User: The target is the PTS system phosphocarrier protein HPr, from Clostridia.

Target sequence: MISYKYIVSDKQGLHATNAMSLSRAAAEYESRITLTGTKGTADCKNVLALMSLGAGQGESLELTVEGPDESQASGFLKGLMRTIL

Starting minibinder sequence: SRRKRRELDFIDLVVESLVQMLDSQPMASRARQRFKRRGRRAGRAFRRLLEGGLATPDQILDRFAHFLEGFLASFKEHMARAAAAGTLLND

Co-folded model of the target and the binder:
Amino acid sequence: MISYKYIVSDKQGLHATNAMSLSRAAAEYESRITLTGTKGTADCKNVLALMSLGAGQGESLELTVEGPDESQASGFLKGLMRTIL
Amino acid sequence: SRRKRRELDFIDLVVESLVQMLDSQPMASRARQRFKRRGRRAGRAFRRLLEGGLATPDQILDRFAHFLEGFLASFKEHMARAAAAGTLLND
Repeated sequence: MISYKYIVSDKQGLHATNAMSLSRAAAEYESRITLTGTKGTADCKNVLALMSLGAGQGESLELTVEGPDESQASGFLKGLMRTIL
Repeated sequence: SRRKRRELDFIDLVVESLVQMLDSQPMASRARQRFKRRGRRAGRAFRRLLEGGLATPDQILDRFAHFLEGFLASFKEHMARAAAAGTLLND
């Protein structure tokens, strides 16, 4: 299991465009991937769950990755979050 | 191509997720079916756009993201109004 905390920098926070990018990327991996914010935990492969987190700019999100490809998934998703969140 | 196949599969996954979300809500049957039809209709339209090749996949998926935002906003507004009026389960 690998976890990573990231502070949202996007002015619009976590919204449909970046949630779709994140969920599409997460779907490429077999690992269980979750994103935890102040409102709860979302399956990172579920765009609706991600949007429901309602994470705003400045909110700390915790990425949790567990599974057979967790190293590859966490490495890619860390970089993606820094780029789009 | 493999890339186009991935985008088509993603649209299908999101529409299925919308349907499952709607089935899990305390909603009247007519309202639930209205939202499901809207989601399915959009899914078919965006699939046709991807298949037609008139716009890039990124452009199409960006438009699909805006659809999702509007869909969720409409859904939340409906649920809030129905809850406030005490008509969540009324057809």

Every structure and binding outcome here is a computed prediction, not a measurement.

Is isoleucine in place of the binder's Ala65 beneficial, detrimental or neutral?

Expert: Strongly detrimental, by prediction. Ala65, on the binder's third helix, rests against the target's Ala16 and Met20. With isoleucine there, the model finds no reliable bound arrangement, which suggests that a bulky, branched side chain does not fit. The starting design remains the parent, the one on which the next substitution is made.

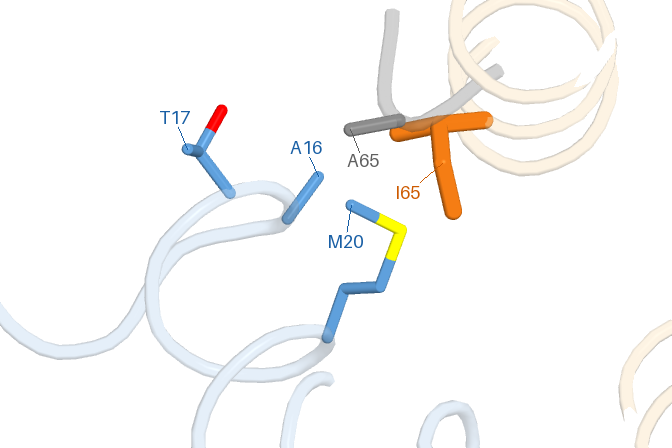
Isoleucine in place of the binder's Ala65, with the old side chain gray, the new one orange and the target's Ala16, Thr17 and Met20 blue. Throughout, dashed lines are the polar contacts of just the one model drawn; the text goes by what most predictions agree on, which may be fewer bonds.

User: Does the mutant with leucine in place of Glu69 bind more tightly than the parent?

Expert: No, predicted binding is weaker. Glu69, also on helix 3, lies against the target's Ala16 and hydrogen-bonds to its backbone. Leucine's side chain cannot form that bond, which may be why the mutant cannot be placed on the target with confidence. Glu69 stays.

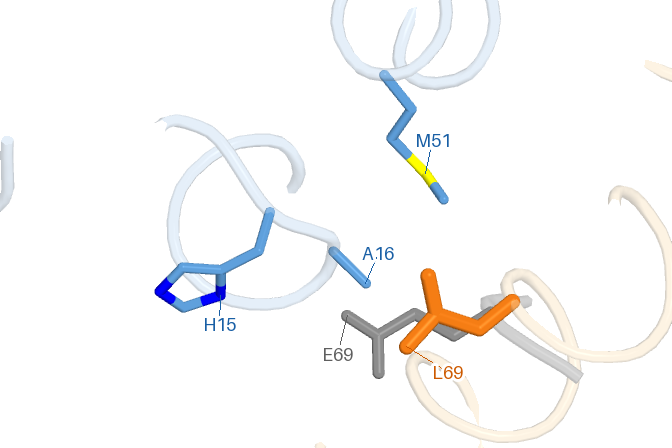
Leucine in place of Glu69, with the target's His15, Ala16 and Met51.

User: What does tyrosine in place of Met21 do to affinity?

Expert: It raises predicted affinity greatly. Met21, on helix 1, only grazes the target's Leu48. Tyrosine covers the target's Leu48, Ala49 and Ser52 and hydrogen-bonds to that serine, so a broad ring with a polar tip seems to suit this patch.

Elsewhere, the binder's Ser17 gains packing and a backbone hydrogen bond with the target's Asn46, and Glu69 reaches the target's Met51. The binder's Val14 loses its packing against the target's Val47, and Ala65 eases away from the target's Ala16 and Met20. This mutant becomes the parent.

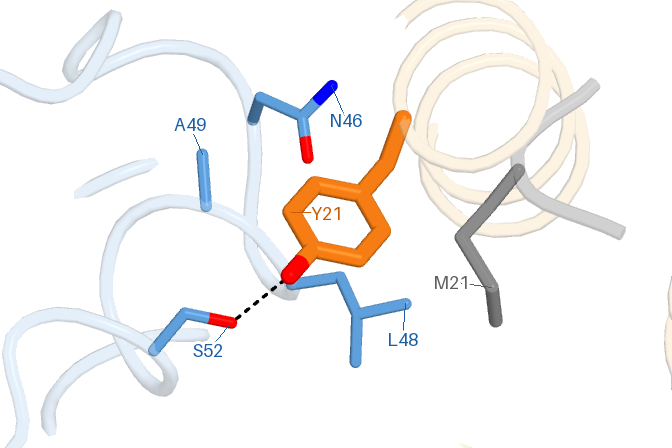
Tyrosine in place of Met21, with the target's Asn46, Leu48, Ala49 and Ser52.

User: How would you label threonine in place of Gln20: beneficial, detrimental or neutral?

Expert: Neutral, in the prediction. Gln20, on helix 1, only brushes the target's loop residue Asn46, and the shorter threonine does the same. There appears to be little interaction to lose, and the parent keeps glutamine.

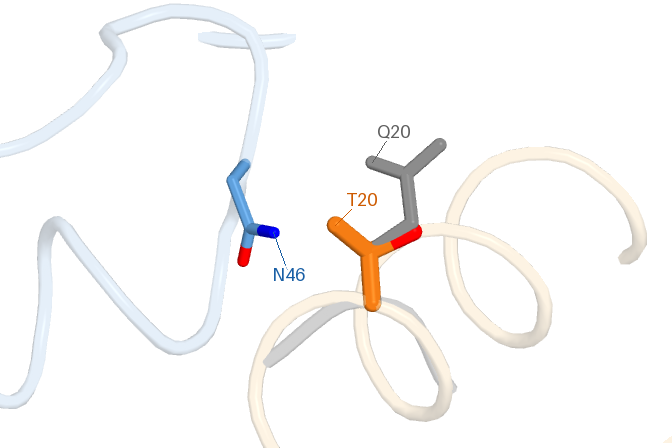
Threonine in place of Gln20, with the target's Asn46.

User: With methionine in place of Phe71, is binding tighter than the parent's?

Expert: No, it is predicted to be weaker. Phe71, on helix 3, sets its ring against the target's Leu48, whereas methionine makes no consistent contact with the target. Both are hydrophobic, but the flexible chain probably offers a poorer resting surface than the rigid ring. Phe71 is retained.

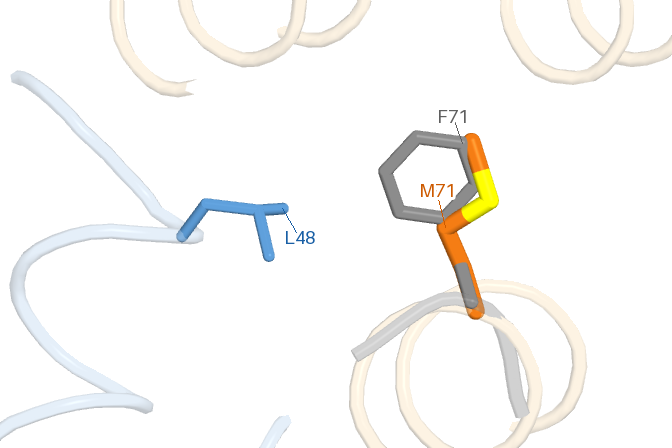
Methionine in place of Phe71, with the target's Leu48.

User: Tell me what tryptophan in place of Leu18 does to affinity.

Expert: It lowers modelled affinity sharply. Both side chains reach from helix 1 to the target's Leu48, but in the mutant the binder's Phe64 loses contact with the target's Met20. The large indole may prop the surfaces apart, disturbing packing some distance away. The parent keeps Leu18.

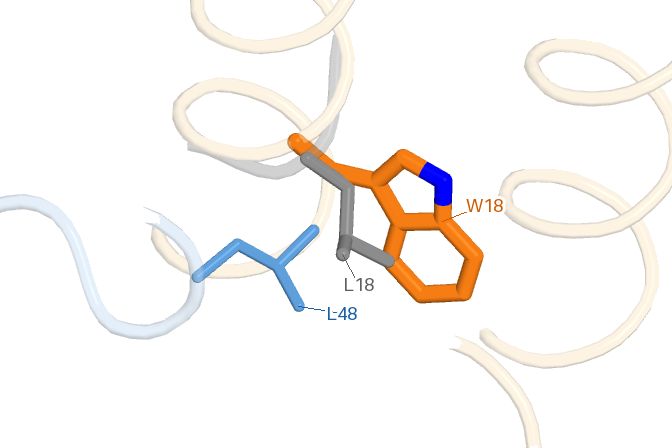
Tryptophan in place of Leu18, with the target's Leu48.

User: Choose a label for glutamate in place of Gln59: beneficial, detrimental or neutral.

Expert: Neutral, as computed. Neither residue at this helix 3 position makes lasting contact with the target, so the added negative charge presumably has no partner across the interface. The parent is unchanged.

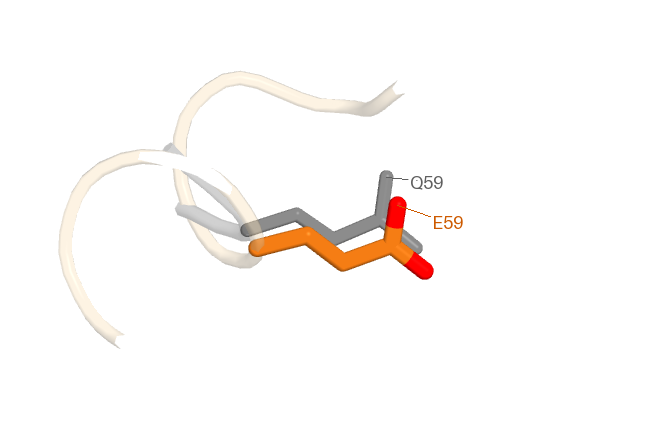
Glutamate in place of Gln59, with no target residue near enough to be drawn.

User: Does tyrosine in place of Glu69 give tighter binding than the parent?

Expert: No, predicted binding is far weaker. In this parent, Glu69 touches the target's Ala16 and Met51 and hydrogen-bonds to the Ala16 backbone. The tyrosine mutant yields no trustworthy complex, so its contacts cannot be read. Since leucine also does worse, the site probably favors glutamate's particular reach and carboxylate, which even a hydroxyl-bearing ring cannot reproduce. Glu69 stays.

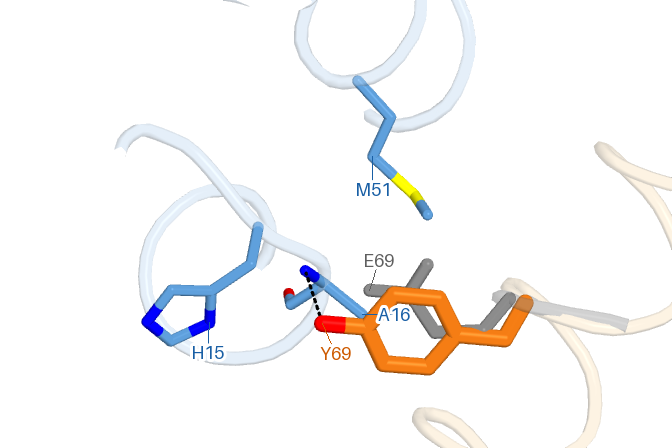
Tyrosine in place of Glu69, with the target's His15, Ala16 and Met51.

User: How does glutamine in place of Ala65 affect affinity?

Expert: It lowers predicted affinity a great deal. Ala65 now only skims the target's Ala16, Thr17 and Met20. Glutamine adds a hydrogen bond to that threonine, and the binder's Val14 and Leu68 gain contact with the target's Val47. However, the binder's Leu61 and Phe64 both come off the target's Met20, and Glu69 loses its bond to the target's backbone.

Together with the isoleucine result, this suggests that position 65 must be small for helix 3 to seat properly. Alanine is kept.

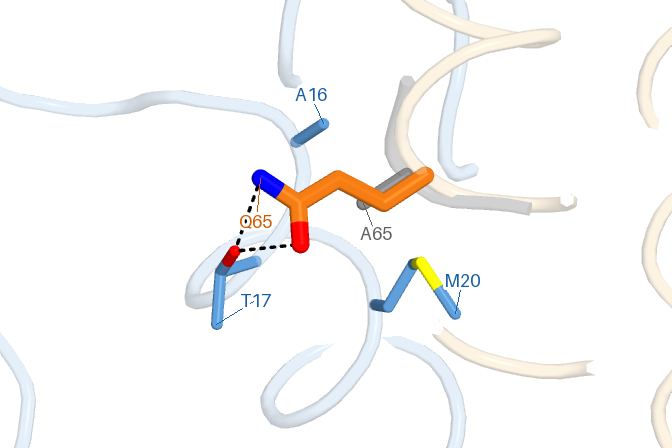
Glutamine in place of Ala65, with the target's Ala16, Thr17 and Met20.

User: Is tyrosine in place of Arg6 beneficial, detrimental or neutral?

Expert: The prediction is neutral. Arg6, on helix 1, pairs with the target's Glu28 in the starting design, but in this parent it sits near the target's Arg24, another positive charge. Tyrosine removes that like-charge pairing and leans against the target arginine. The contacts do not explain why this brings no gain. Arg6 remains.

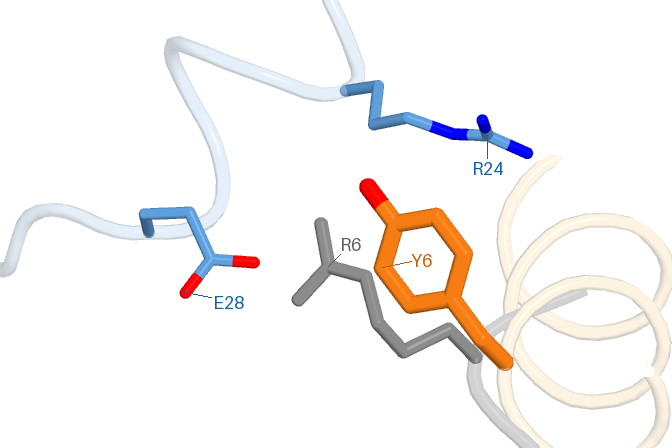
Tyrosine in place of Arg6, with the target's Arg24 and Glu28.

User: Does the mutant with leucine in place of Ser17 hold the target more tightly than the parent does?

Expert: No, modelled binding is much weaker. Ser17, on helix 1, meets the target's Asn46 through both packing and a backbone hydrogen bond, and leucine keeps only the packing. One turn along, the binder's Tyr21 loses its contacts with the target's Ala49 and Ser52, including the hydrogen bond.

The binder's Val14, Leu61 and Ala65 gain contacts with the target's Val47, Arg24 and Ala16, respectively, but these do not compensate. The larger side chain may tilt the binder and pull the tyrosine out of position. Ser17 stays.

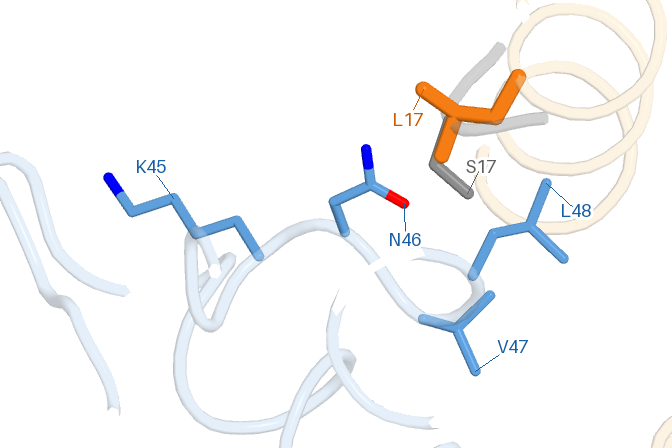
Leucine in place of Ser17, with the target's Lys45, Asn46, Val47 and Leu48.

User: What happens to affinity with isoleucine in place of Phe64?

Expert: Predicted affinity rises. Isoleucine sits against the target's Met20 as phenylalanine does, and Leu68, a turn along the binder's helix 3, gains contact with the target's Val47. The more compact side chain may let the helix settle more snugly. The improvement comes even though Tyr21 loses its hydrogen bond to the target's Ser52. This mutant, carrying Tyr21 and Ile64, becomes the parent.

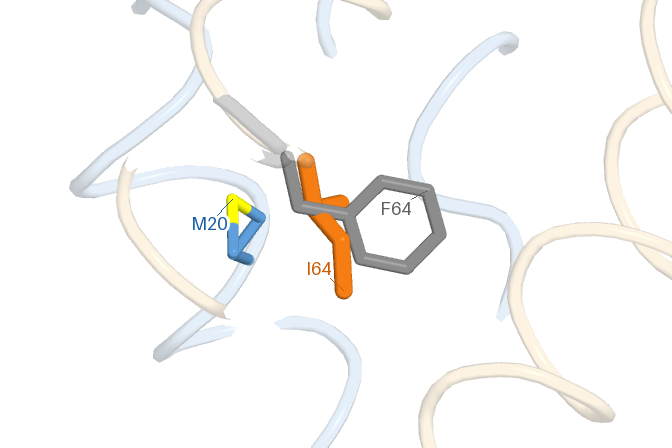
Isoleucine in place of Phe64, with the target's Met20.

User: Which label fits alanine in place of Gln20: beneficial, detrimental or neutral?

Expert: Neutral, according to the model. Alanine has the same glancing contact with the target's Asn46 as glutamine, so the glutamine's amide seems to contribute little. The substitution is not carried forward.

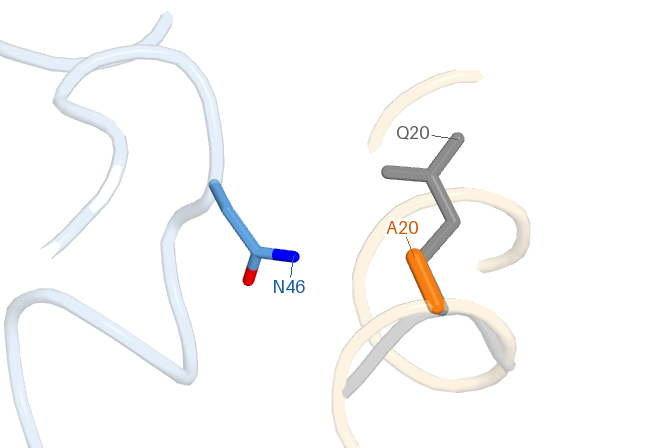
Alanine in place of Gln20, with the target's Asn46.

User: Is binding tighter than the parent's with serine in place of Tyr21?

Expert: No, it is expected to be far weaker. Tyrosine spans the target's Leu48, Ala49 and Ser52. Of those, serine reaches only Leu48, although it adds a hydrogen bond to the target's Asn46. Methionine also covers little of this patch, and the parent does well without tyrosine's hydrogen bond, so the ring's breadth is probably what matters most. Tyr21 is retained.

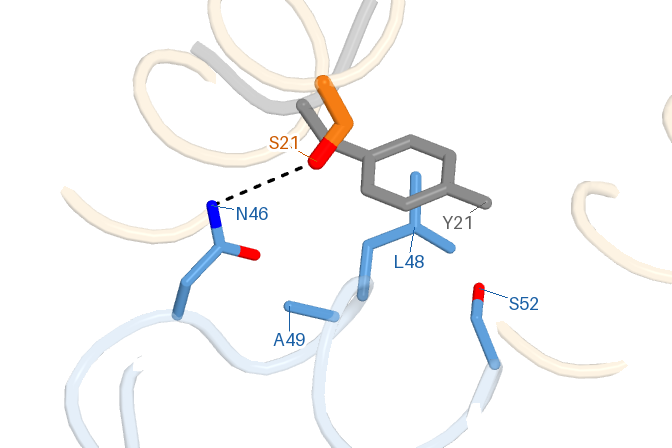
Serine in place of Tyr21, with the target's Asn46, Leu48, Ala49 and Ser52.

User: Tell me what glutamate in place of Arg6 does to affinity.

Expert: It leaves computed affinity about the same. In this parent, Arg6 has only marginal contact with the target's Arg24, and so does glutamate. Reversing the charge could create an attraction, but no salt bridge appears, perhaps because the position is too peripheral. The parent keeps arginine.

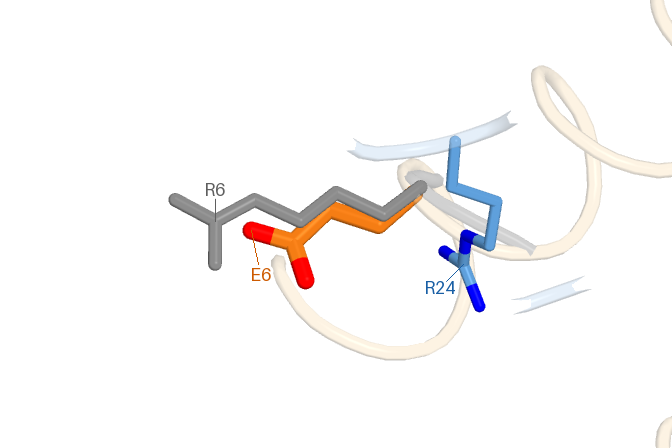
Glutamate in place of Arg6, with the target's Arg24.

User: Is asparagine in place of Gln20 beneficial, detrimental or neutral?

Expert: It is predicted to be neutral. The shorter amide, like glutamine, hardly engages the target's Asn46. This agrees with threonine and alanine in suggesting a tolerant position at the rim of the interface. Gln20 stays.

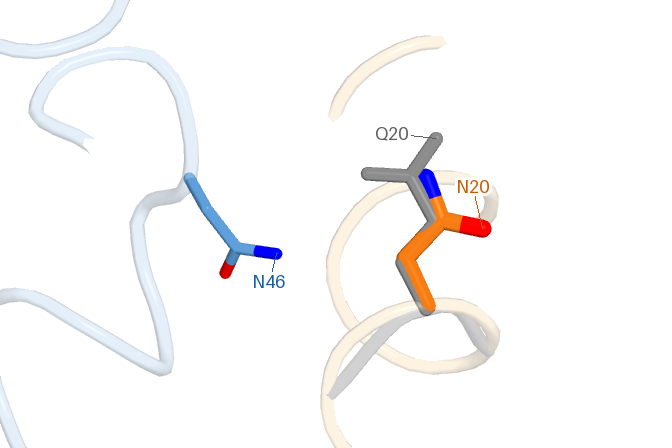
Asparagine in place of Gln20, with the target's Asn46.

User: Which design ranks best overall?

Expert: The one with tyrosine in place of Met21 and isoleucine in place of Phe64. It is predicted to bind far better than the starting design, and its interface is modelled with confidence.

Its sequence is: SRRKRRELDFIDLVVESLVQYLDSQPMASRARQRFKRRGRRAGRAFRRLLEGGLATPDQILDRIAHFLEGFLASFKEHMARAAAAGTLLND

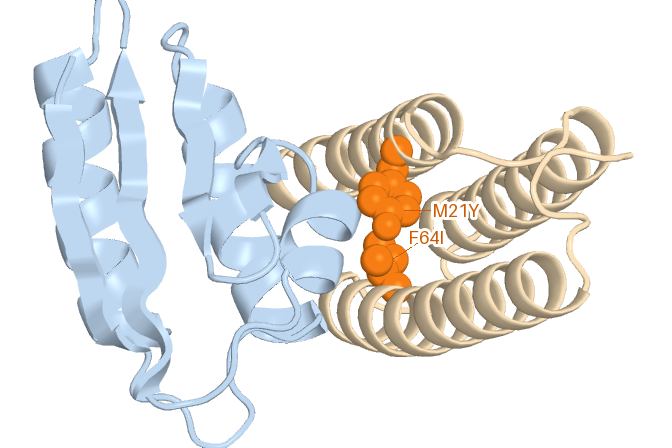
The whole final complex, with the target pale blue, the binder pale orange and the substituted side chains, Tyr21 and Ile64, as orange spheres.

User: What does this target want from a binder?

Expert: The predictions favor well-fitted hydrophobic side chains from helices 1 and 3 around the target's Leu48 and Met20. The binder's Leu18, Tyr21, Phe71 and Leu72 surround the first, while its Phe10, Leu61, Ile64 and Leu68 surround the second. The preferred shape depends on the position: aromatic rings do best at 21 and 71, but leucine beats tryptophan at 18 and isoleucine beats phenylalanine at 64.

They also favor keeping alanine at 65, a small serine at 17 beside the target's Asn46, and glutamate at 69 to bond with the backbone of the target's Ala16. The binder's Glu7 forms a salt bridge with the target's Arg24, although no substitution tests it, or binder positions 10, 61, 68 and 72. Positions 6, 20 and 59 are indifferent to the substitutions tried.

The changes to avoid are extra bulk at 17, 18 or 65, loss of the ring at 21 or 71, and a hydrophobic or aromatic residue at 69. In these models, a new hydrogen bond does not make up for a poorer overall fit.